Sequence changes in a nanobody designed against a DUF4404 family protein

The starting design was a nanobody (VHH) modelled against a largely helical face of its target, a DUF4404 family protein from an Anaerolineae bacterium. It met that face with all three complementarity-determining regions (CDRs) and part of its framework. Every structure and outcome described here was computed, and none was measured.

Target sequence, possibly a single domain of the protein: MPKQELNDSLKRLQDEIKKTKTESEKQVLLDQLNDQIQQMFDEPEGEHHLSLRERLDEAIIHFKVEHPQLGQALEIAANSLSNTGI

Starting binder sequence: QVQLQESGGGLVQAGGSLRLSCAASGSSFTINYAGWYRQAPGKQRELVAAINSKGDTEYANSVKGRFTISRDNAANTVYLQMNSLKPEDTAVYYCNVLVSDPDGRRKDYWGQGTQVTVSS

Folding the sequences together gives this model.
């Protein structure tokens, strides 16, 4: 199911965020992403998904080199959003 | 379909410079982000530089201050300027791009690789 695959990718991303420690500016970015994803799960009929793909895209570059597993999880989630057509 | 053409590799003395190019061609697309990877014999492929659609960049610590990634969106081309080259930079360099079509669908593409050899 396409929505299940998106939800799985977002949950995996939340797990990678929890494992990651980085500098405080980047940590604020990760915390904000995690909160937005959690709000999507808590209030699925809300508008918490708006601009999530763009925010994920902006985040990828900051983690892709030094945190490759987090970078991969960010990419998978962004691609899943784009390819699911939300 | 998008095709990538890498160029600019070759043999150079330590301390020298090279500029790699990765030209993307095909039907309507935009480049979301691009990266340059390298793979030396017997080693894992590693990401050395990345750039996104806003022009933000990141570099591996081993190349910071020496390599610069850039992009020309009108030409759909990504560059890697490599200065102060060291023998340790010897590797096959691969361009990777994530593209979007007009419907927003995304796909990764990889170049065939270009050899960079730095002699002491």

Residues were numbered sequentially along each chain, without an antibody numbering scheme. In CDR1, binder Tyr33 lay against target Ile60, Lys64 and Glu75, while framework Leu47 rested on target Lys64 and Val65. In CDR2, binder Lys54 formed a salt bridge with target Glu58, and the binder's own Glu58 lay against target Ile61 and Val65. In CDR3, binder Arg106 formed a salt bridge with target Asp57, hydrogen bonds to Asn79 and Ser82, and a backbone hydrogen bond to Asn83. It also pressed against the like-charged target Arg53. Each mutant was made from the running best, initially this design, and compared with it.

1. Asp103→Gly, in CDR3, was predicted to weaken binding and was not kept. The aspartate had made no lasting contact with the target, and the mutant could not be placed reliably, so contacts did not explain the result. Glycine allows the backbone more freedom and may have loosened the loop that carries binder Arg106.

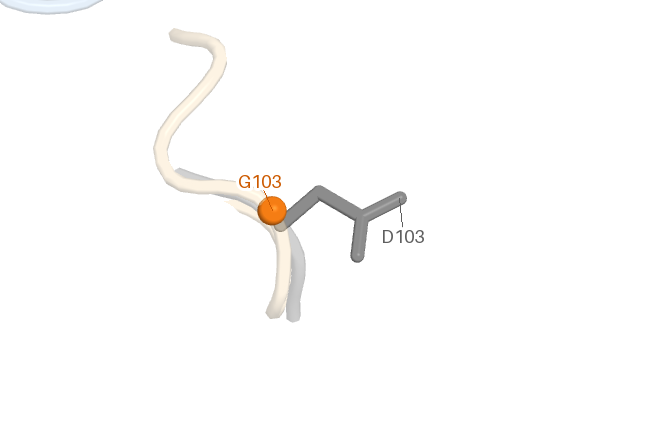
Asp103→Gly, with the old side chain in gray and the new residue in orange; target residues, blue in the close-ups, are too distant to appear here. In every panel, a dashed line is a polar contact in that particular model; the description keeps to bonds found in a majority of the models.

2. Tyr33→Arg, in CDR1, was predicted to be severely damaging. The tyrosine had lain against target Ile60, Lys64 and Glu75, whereas the mutant had no dependable binding orientation. A long, flexible cation was probably a poor substitute for a flat ring beside Ile60 and the positive Lys64, even with Glu75 nearby.

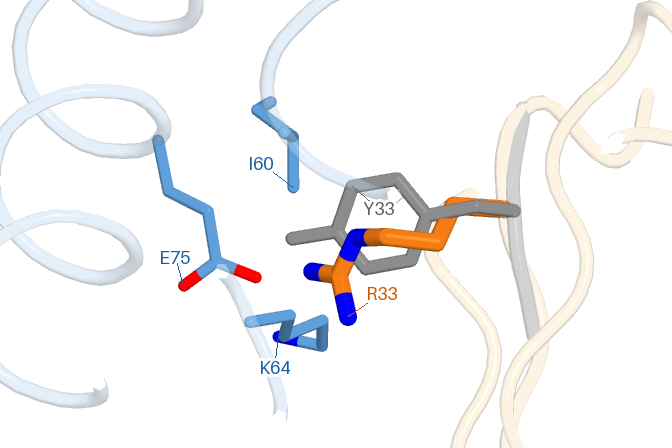
Tyr33→Arg, overlaid on the earlier pose, with target Ile60, Lys64 and Glu75.

3. The CDR3 change Arg105→Ala was predicted to be tolerated, with no clear gain. The arginine had only grazed target Asn83, and alanine made no persistent contact. Elsewhere, hydrogen bonds appeared from binder Asn32 to target Asp57, binder Asn52 to the backbone of target Glu58, and binder Asp56 to target His62. Binder Arg106 lost its hydrogen bonds to target Ser82 and Asn83 but also its close approach to the charge of Arg53. These shifts may have offset one another, and the starting design remained the running best.

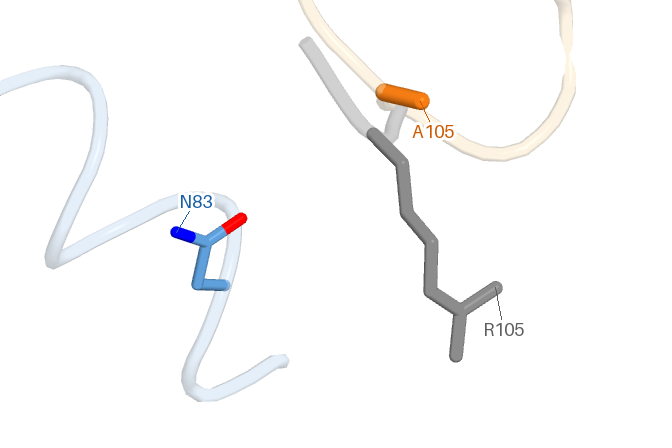
Arg105→Ala beside target Asn83.

4. With Arg106→Tyr, in CDR3, binding was predicted to weaken. The arginine had paired with target Asp57 and hydrogen-bonded to Asn79, Ser82 and Asn83, and no reliable complex emerged without it. Tyrosine offers bulk and a hydroxyl group but no positive charge, so loss of the salt bridge was a plausible cause.

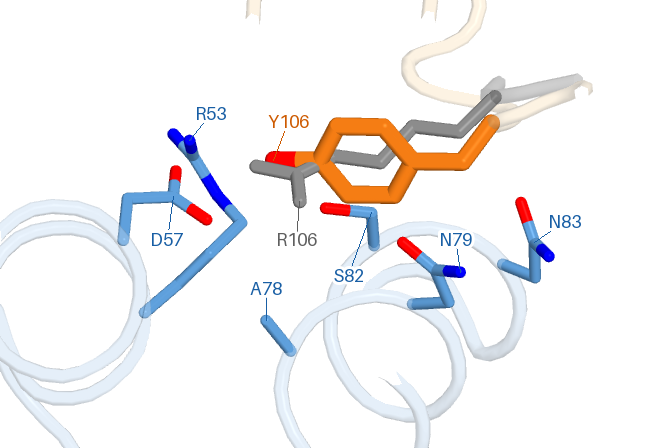
Arg106→Tyr, overlaid on the earlier pose, with target Arg53, Asp57, Ala78, Asn79, Ser82 and Asn83.

5. Tyr33→His was predicted to be advantageous, and this mutant became the running best. Where tyrosine had rested on target Ile60, Lys64 and Glu75, histidine only brushed Asp57 and Ile60, so the contacts did not account for the gain. Taken with the arginine mutant, the result suggested that this CDR1 site suited a compact, polar ring.

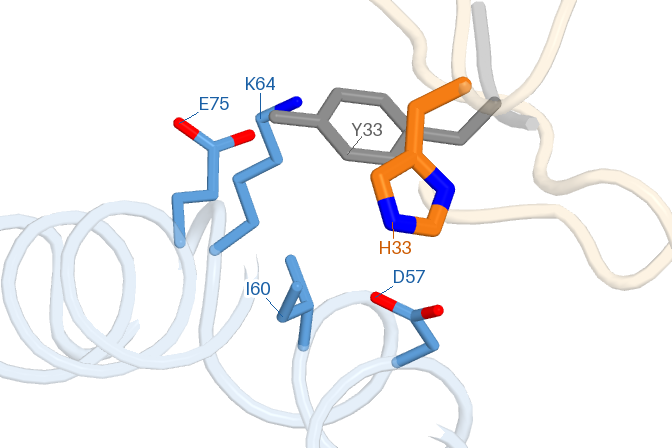
Tyr33→His among target Asp57, Ile60, Lys64 and Glu75.

6. Together, Gly104→Asn and Arg105→Tyr in CDR3 were predicted to be roughly neutral and were not carried forward. The glycine had skimmed target Ser82 and Asn83, and the arginine Asn83. In the mutant, binder Asn104 made a backbone hydrogen bond to Ser82 and binder Tyr105 leaned on Asn83. Closer contact at this edge of the site apparently added little.

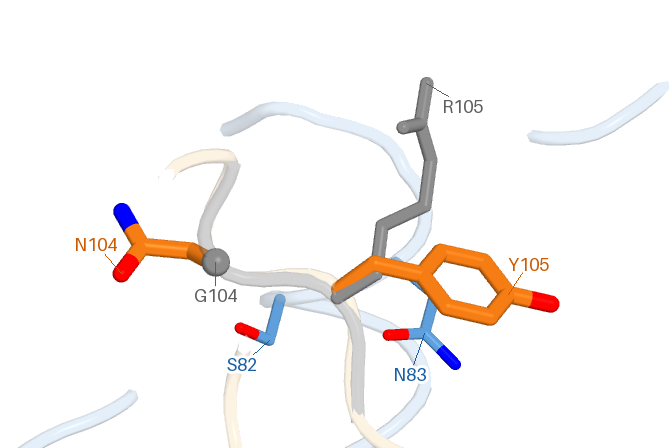
Gly104→Asn and Arg105→Tyr next to target Ser82 and Asn83.

7. Combining Asn52→Trp in CDR2 with Arg106→His in CDR3 was predicted to weaken binding greatly. Binder Asn52 had lightly touched target Ile61, and Arg106 had held the salt bridge to target Asp57; the mutant's position on the target was uncertain. Histidine, shorter and mostly uncharged, probably could not stand in for arginine, and tryptophan may have crowded Ile61, but the two effects could not be separated.

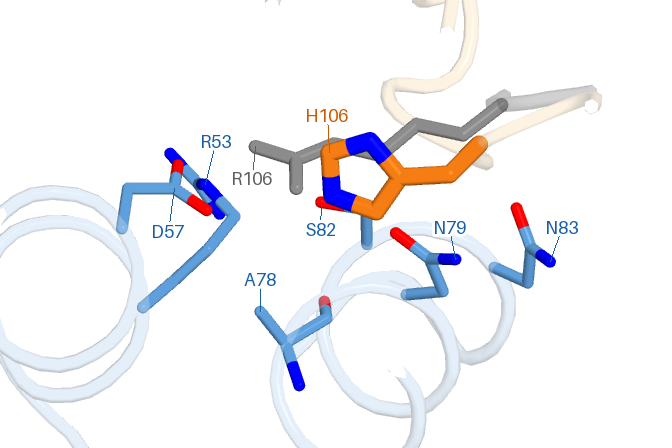
Arg106→His, overlaid on the earlier pose, with target Arg53, Asp57, Asn79, Ser82 and Asn83.

8. On its own, Arg106→Met was predicted to be highly damaging. No trustworthy pose was obtained. Methionine retains a long, flexible chain but lacks the guanidinium group that had paired with target Asp57 and could donate hydrogen bonds to Asn79 and Ser82. Length and nonpolar contact therefore seemed insufficient here.

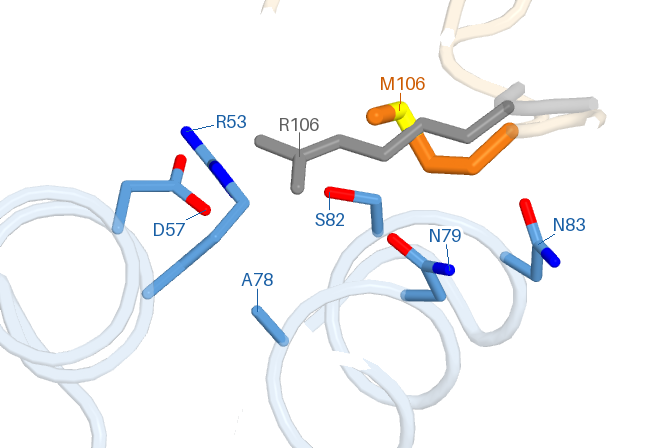
Arg106→Met, superimposed on the earlier pose, near target Arg53, Asp57, Asn79, Ser82 and Asn83.

9. For Asp108→Gly, in CDR3, the prediction was much weaker binding. The aspartate had made only glancing contact with target Asn79, too little to explain the loss, and the mutant could not be positioned with confidence. As at binder position 103, glycine may have disturbed the shape of the loop.

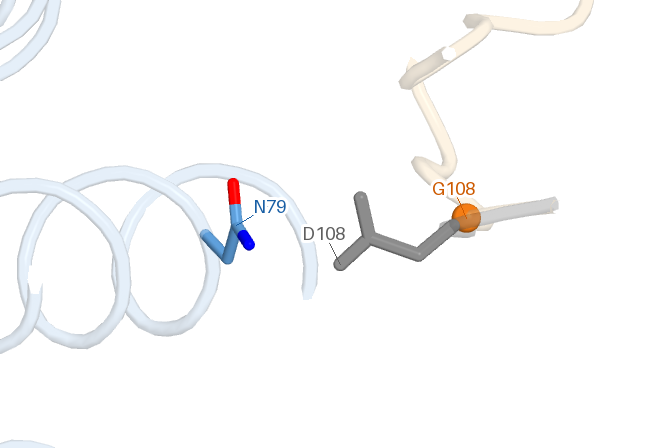
Asp108→Gly, overlaid on the earlier pose, beside target Asn79.

10. The mutant carrying Asp56→Ser in CDR2 and Arg106→Leu was predicted to bind more weakly. The binder adopted a different pose, in which Ser56 lacked even the aspartate's faint contact with target Ile61. Binder Leu106 lay against target Arg53 and made a backbone hydrogen bond to Asn79, but the salt bridge to Asp57 was gone. That loss fitted the other results at position 106, although neither change was tested alone.

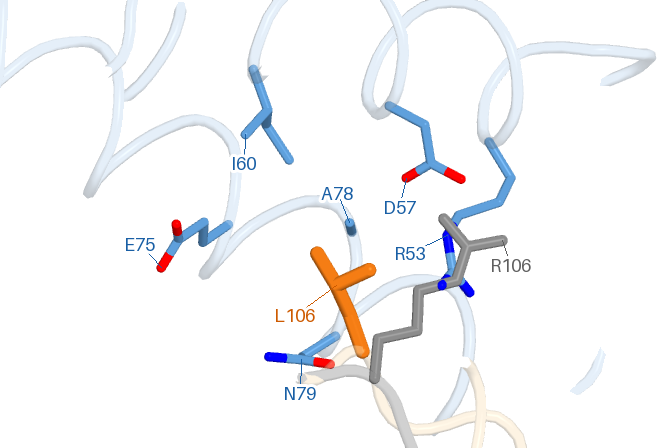
Arg106→Leu, with the old binder overlaid on the new pose, among target Arg53, Asp57, Ile60, Glu75, Ala78 and Asn79.

11. Lys54→Tyr in CDR2, paired with Arg105→Ser in CDR3, was predicted to be strongly damaging. The lysine had formed a salt bridge with target Glu58, while the arginine had scarcely reached target Asn83, and the mutant gave no reliable complex. Because alanine had been tolerated at position 105, removal of the lysine was the likelier cause, though this was not isolated.

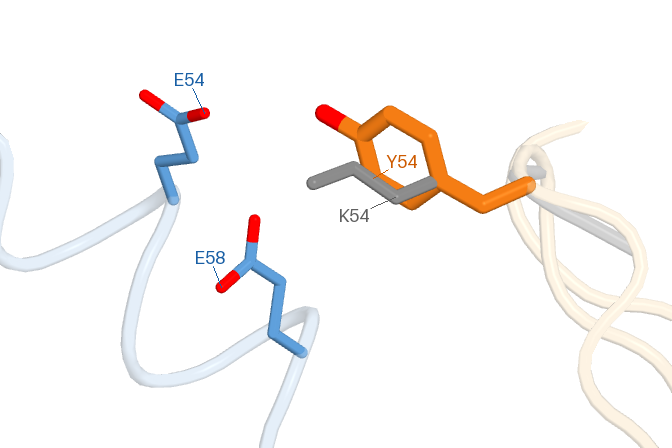
Lys54→Tyr, overlaid on the earlier pose, with target Glu54 and Glu58.

12. The CDR2 changes Ala50→Ile and Asp56→Met were jointly predicted to strengthen binding, and both joined His33 in the running best. Both original residues had just grazed target Ile61, and the alanine also Lys64. Now binder Ile50 packed against Ile61 and Lys64, and binder Met56 against Ile61. Binder Asn52 also settled onto Ile61 as binder Glu58 left it, and binder His33 gained packing and a hydrogen bond with target Glu75. The larger nonpolar side chains probably buried Ile61 more fully, but the credit belonged to the pair.

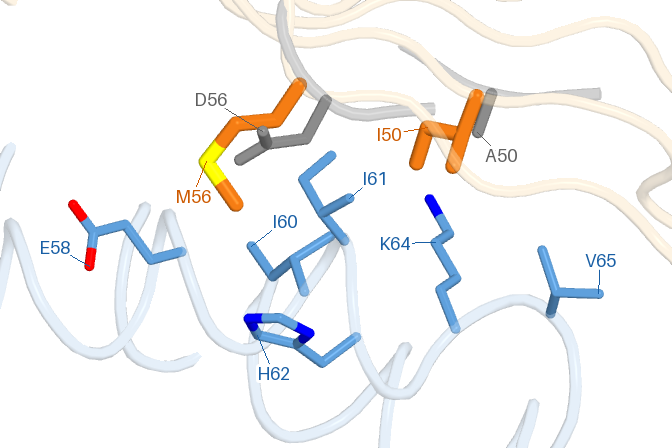
Ala50→Ile and Asp56→Met with target Glu58, Ile60, Ile61, His62, Lys64 and Val65.

13. Leu98→His, in CDR3, was predicted to be advantageous and was carried forward. Leucine had rested on target Asn79, whereas histidine lay against target Glu75 and hydrogen-bonded to it. Binder Asp108 no longer sat close to the like charge of Glu75, and binder Met56 extended its contacts to target Glu58 and His62. Giving the Glu75 carboxylate a hydrogen-bond donor, with less repulsion nearby, plausibly explained the gain.

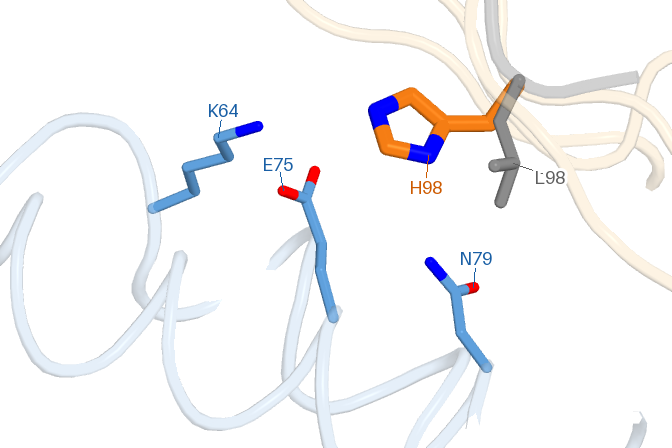
Leu98→His with target Lys64, Glu75 and Asn79.

14. When Gly104→Tyr was combined with Arg106→Ser, binding was predicted to weaken. Binder Tyr104 leaned on target Asn83, which glycine had only brushed, but Ser106 kept none of the arginine's contacts. Binder Glu58 returned to target Ile61, and binder His98 gained a hydrogen bond to target Asn79. These additions apparently did not make up for the missing arginine, although a cost from the tyrosine could not be excluded.

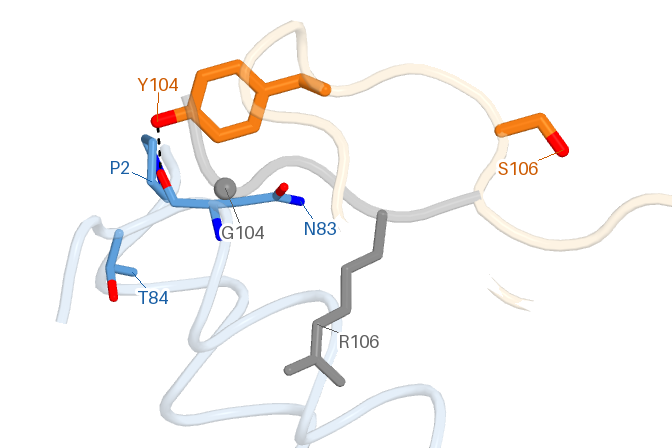
Arg106→Ser and Gly104→Tyr, with the old binder overlaid on the new pose, near target Pro2, Asn83 and Thr84.

15. Arg106→Tyr, now made in the design carrying His33, Ile50, Met56 and His98, was predicted to be damaging. The tyrosine lay against target Arg53, Asn79 and Ser82, as arginine had, but lacked the salt bridge to Asp57 and the hydrogen bonds to Ser82 and Asn83. This suggested that occupying the site could not replace the polar interactions.

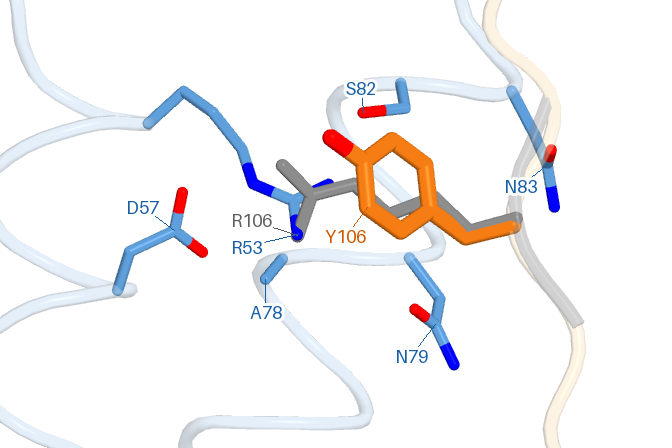
Arg106→Tyr among target Arg53, Asp57, Ala78, Asn79, Ser82 and Asn83.

16. Arg105→Asn left predicted binding essentially unchanged, and the running best was retained. Old and new residues alike made only marginal contact with target Asn83. As with alanine, the result implied that this CDR3 side chain contributed little.

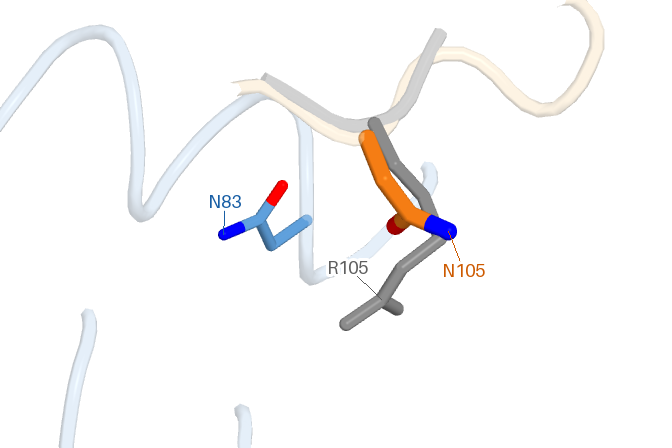
Arg105→Asn beside target Asn83.

17. The charge reversal Arg106→Glu was predicted to weaken binding sharply. Glutamate formed a salt bridge with target Arg53, the arginine's like-charged neighbor, but gave up the contacts with Asp57, Asn79, Ser82 and Asn83. Binder Lys54 also lost its salt bridge to target Glu58, while binder Glu58 regained contact with target Ile61. Pairing with Arg53 seemed a poor exchange, perhaps partly because it brought a negative charge to a largely acidic stretch of helix.

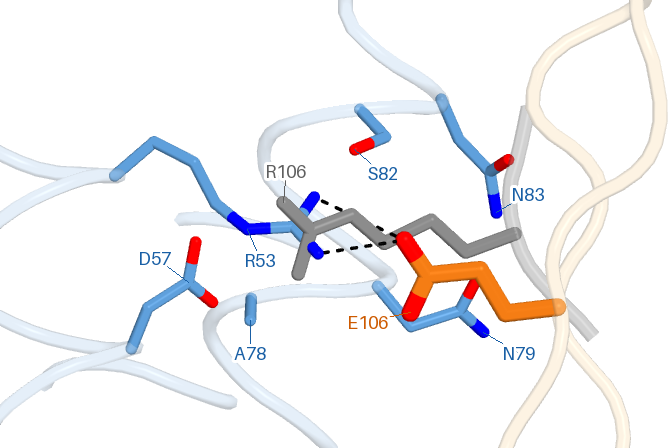
Arg106→Glu among target Arg53, Asp57, Ala78, Asn79, Ser82 and Asn83.

The best design overall was mutant 13, which carried Tyr33→His, Ala50→Ile, Asp56→Met and Leu98→His. It was predicted to bind far better than the starting design, and its interface was modelled with confidence.

Final binder sequence: QVQLQESGGGLVQAGGSLRLSCAASGSSFTINHAGWYRQAPGKQRELVAIINSKGMTEYANSVKGRFTISRDNAANTVYLQMNSLKPEDTAVYYCNVHVSDPDGRRKDYWGQGTQVTVSS

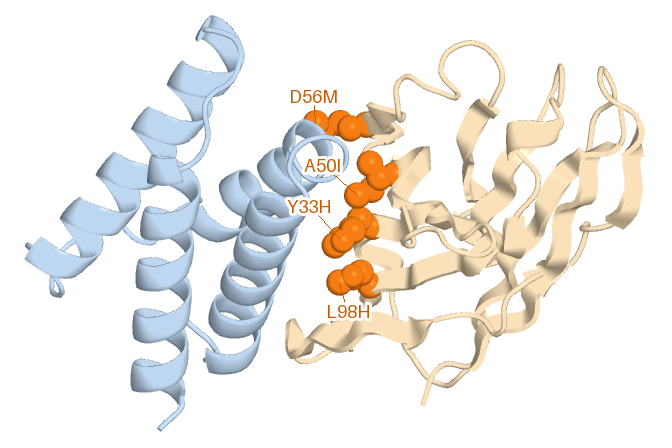
The final complex, with the target in pale blue, the binder in pale orange and the side chains that differ from the start as orange spheres.

Against this target, the predictions favored arginine at binder position 106, where it paired with target Asp57 and reached Asn79, Ser82 and Asn83. Every mutant that replaced it fared worse, despite its closeness to target Arg53. They also favored compact, hydrogen-bonding rings facing target Glu75, supplied by binder His33 and His98, and larger nonpolar side chains over target Ile61, supplied jointly by binder Ile50 and Met56 alongside Asn52. A positive residue appeared to suit binder position 54, where lysine formed salt bridges with target Glu54 and Glu58 in the final model. The binder's framework completed the interface, with Leu47 against target Lys64 and Val65 and Tyr37 hydrogen-bonded to Lys64, although neither was varied.

Added contacts from binder positions 104 and 105 brought no evident benefit. The predictions argued against arginine at position 33, against uncharged or acidic residues at 106, and against glycine in place of binder Asp103 or Asp108, which had little or no contact with the target but may have held CDR3 in shape.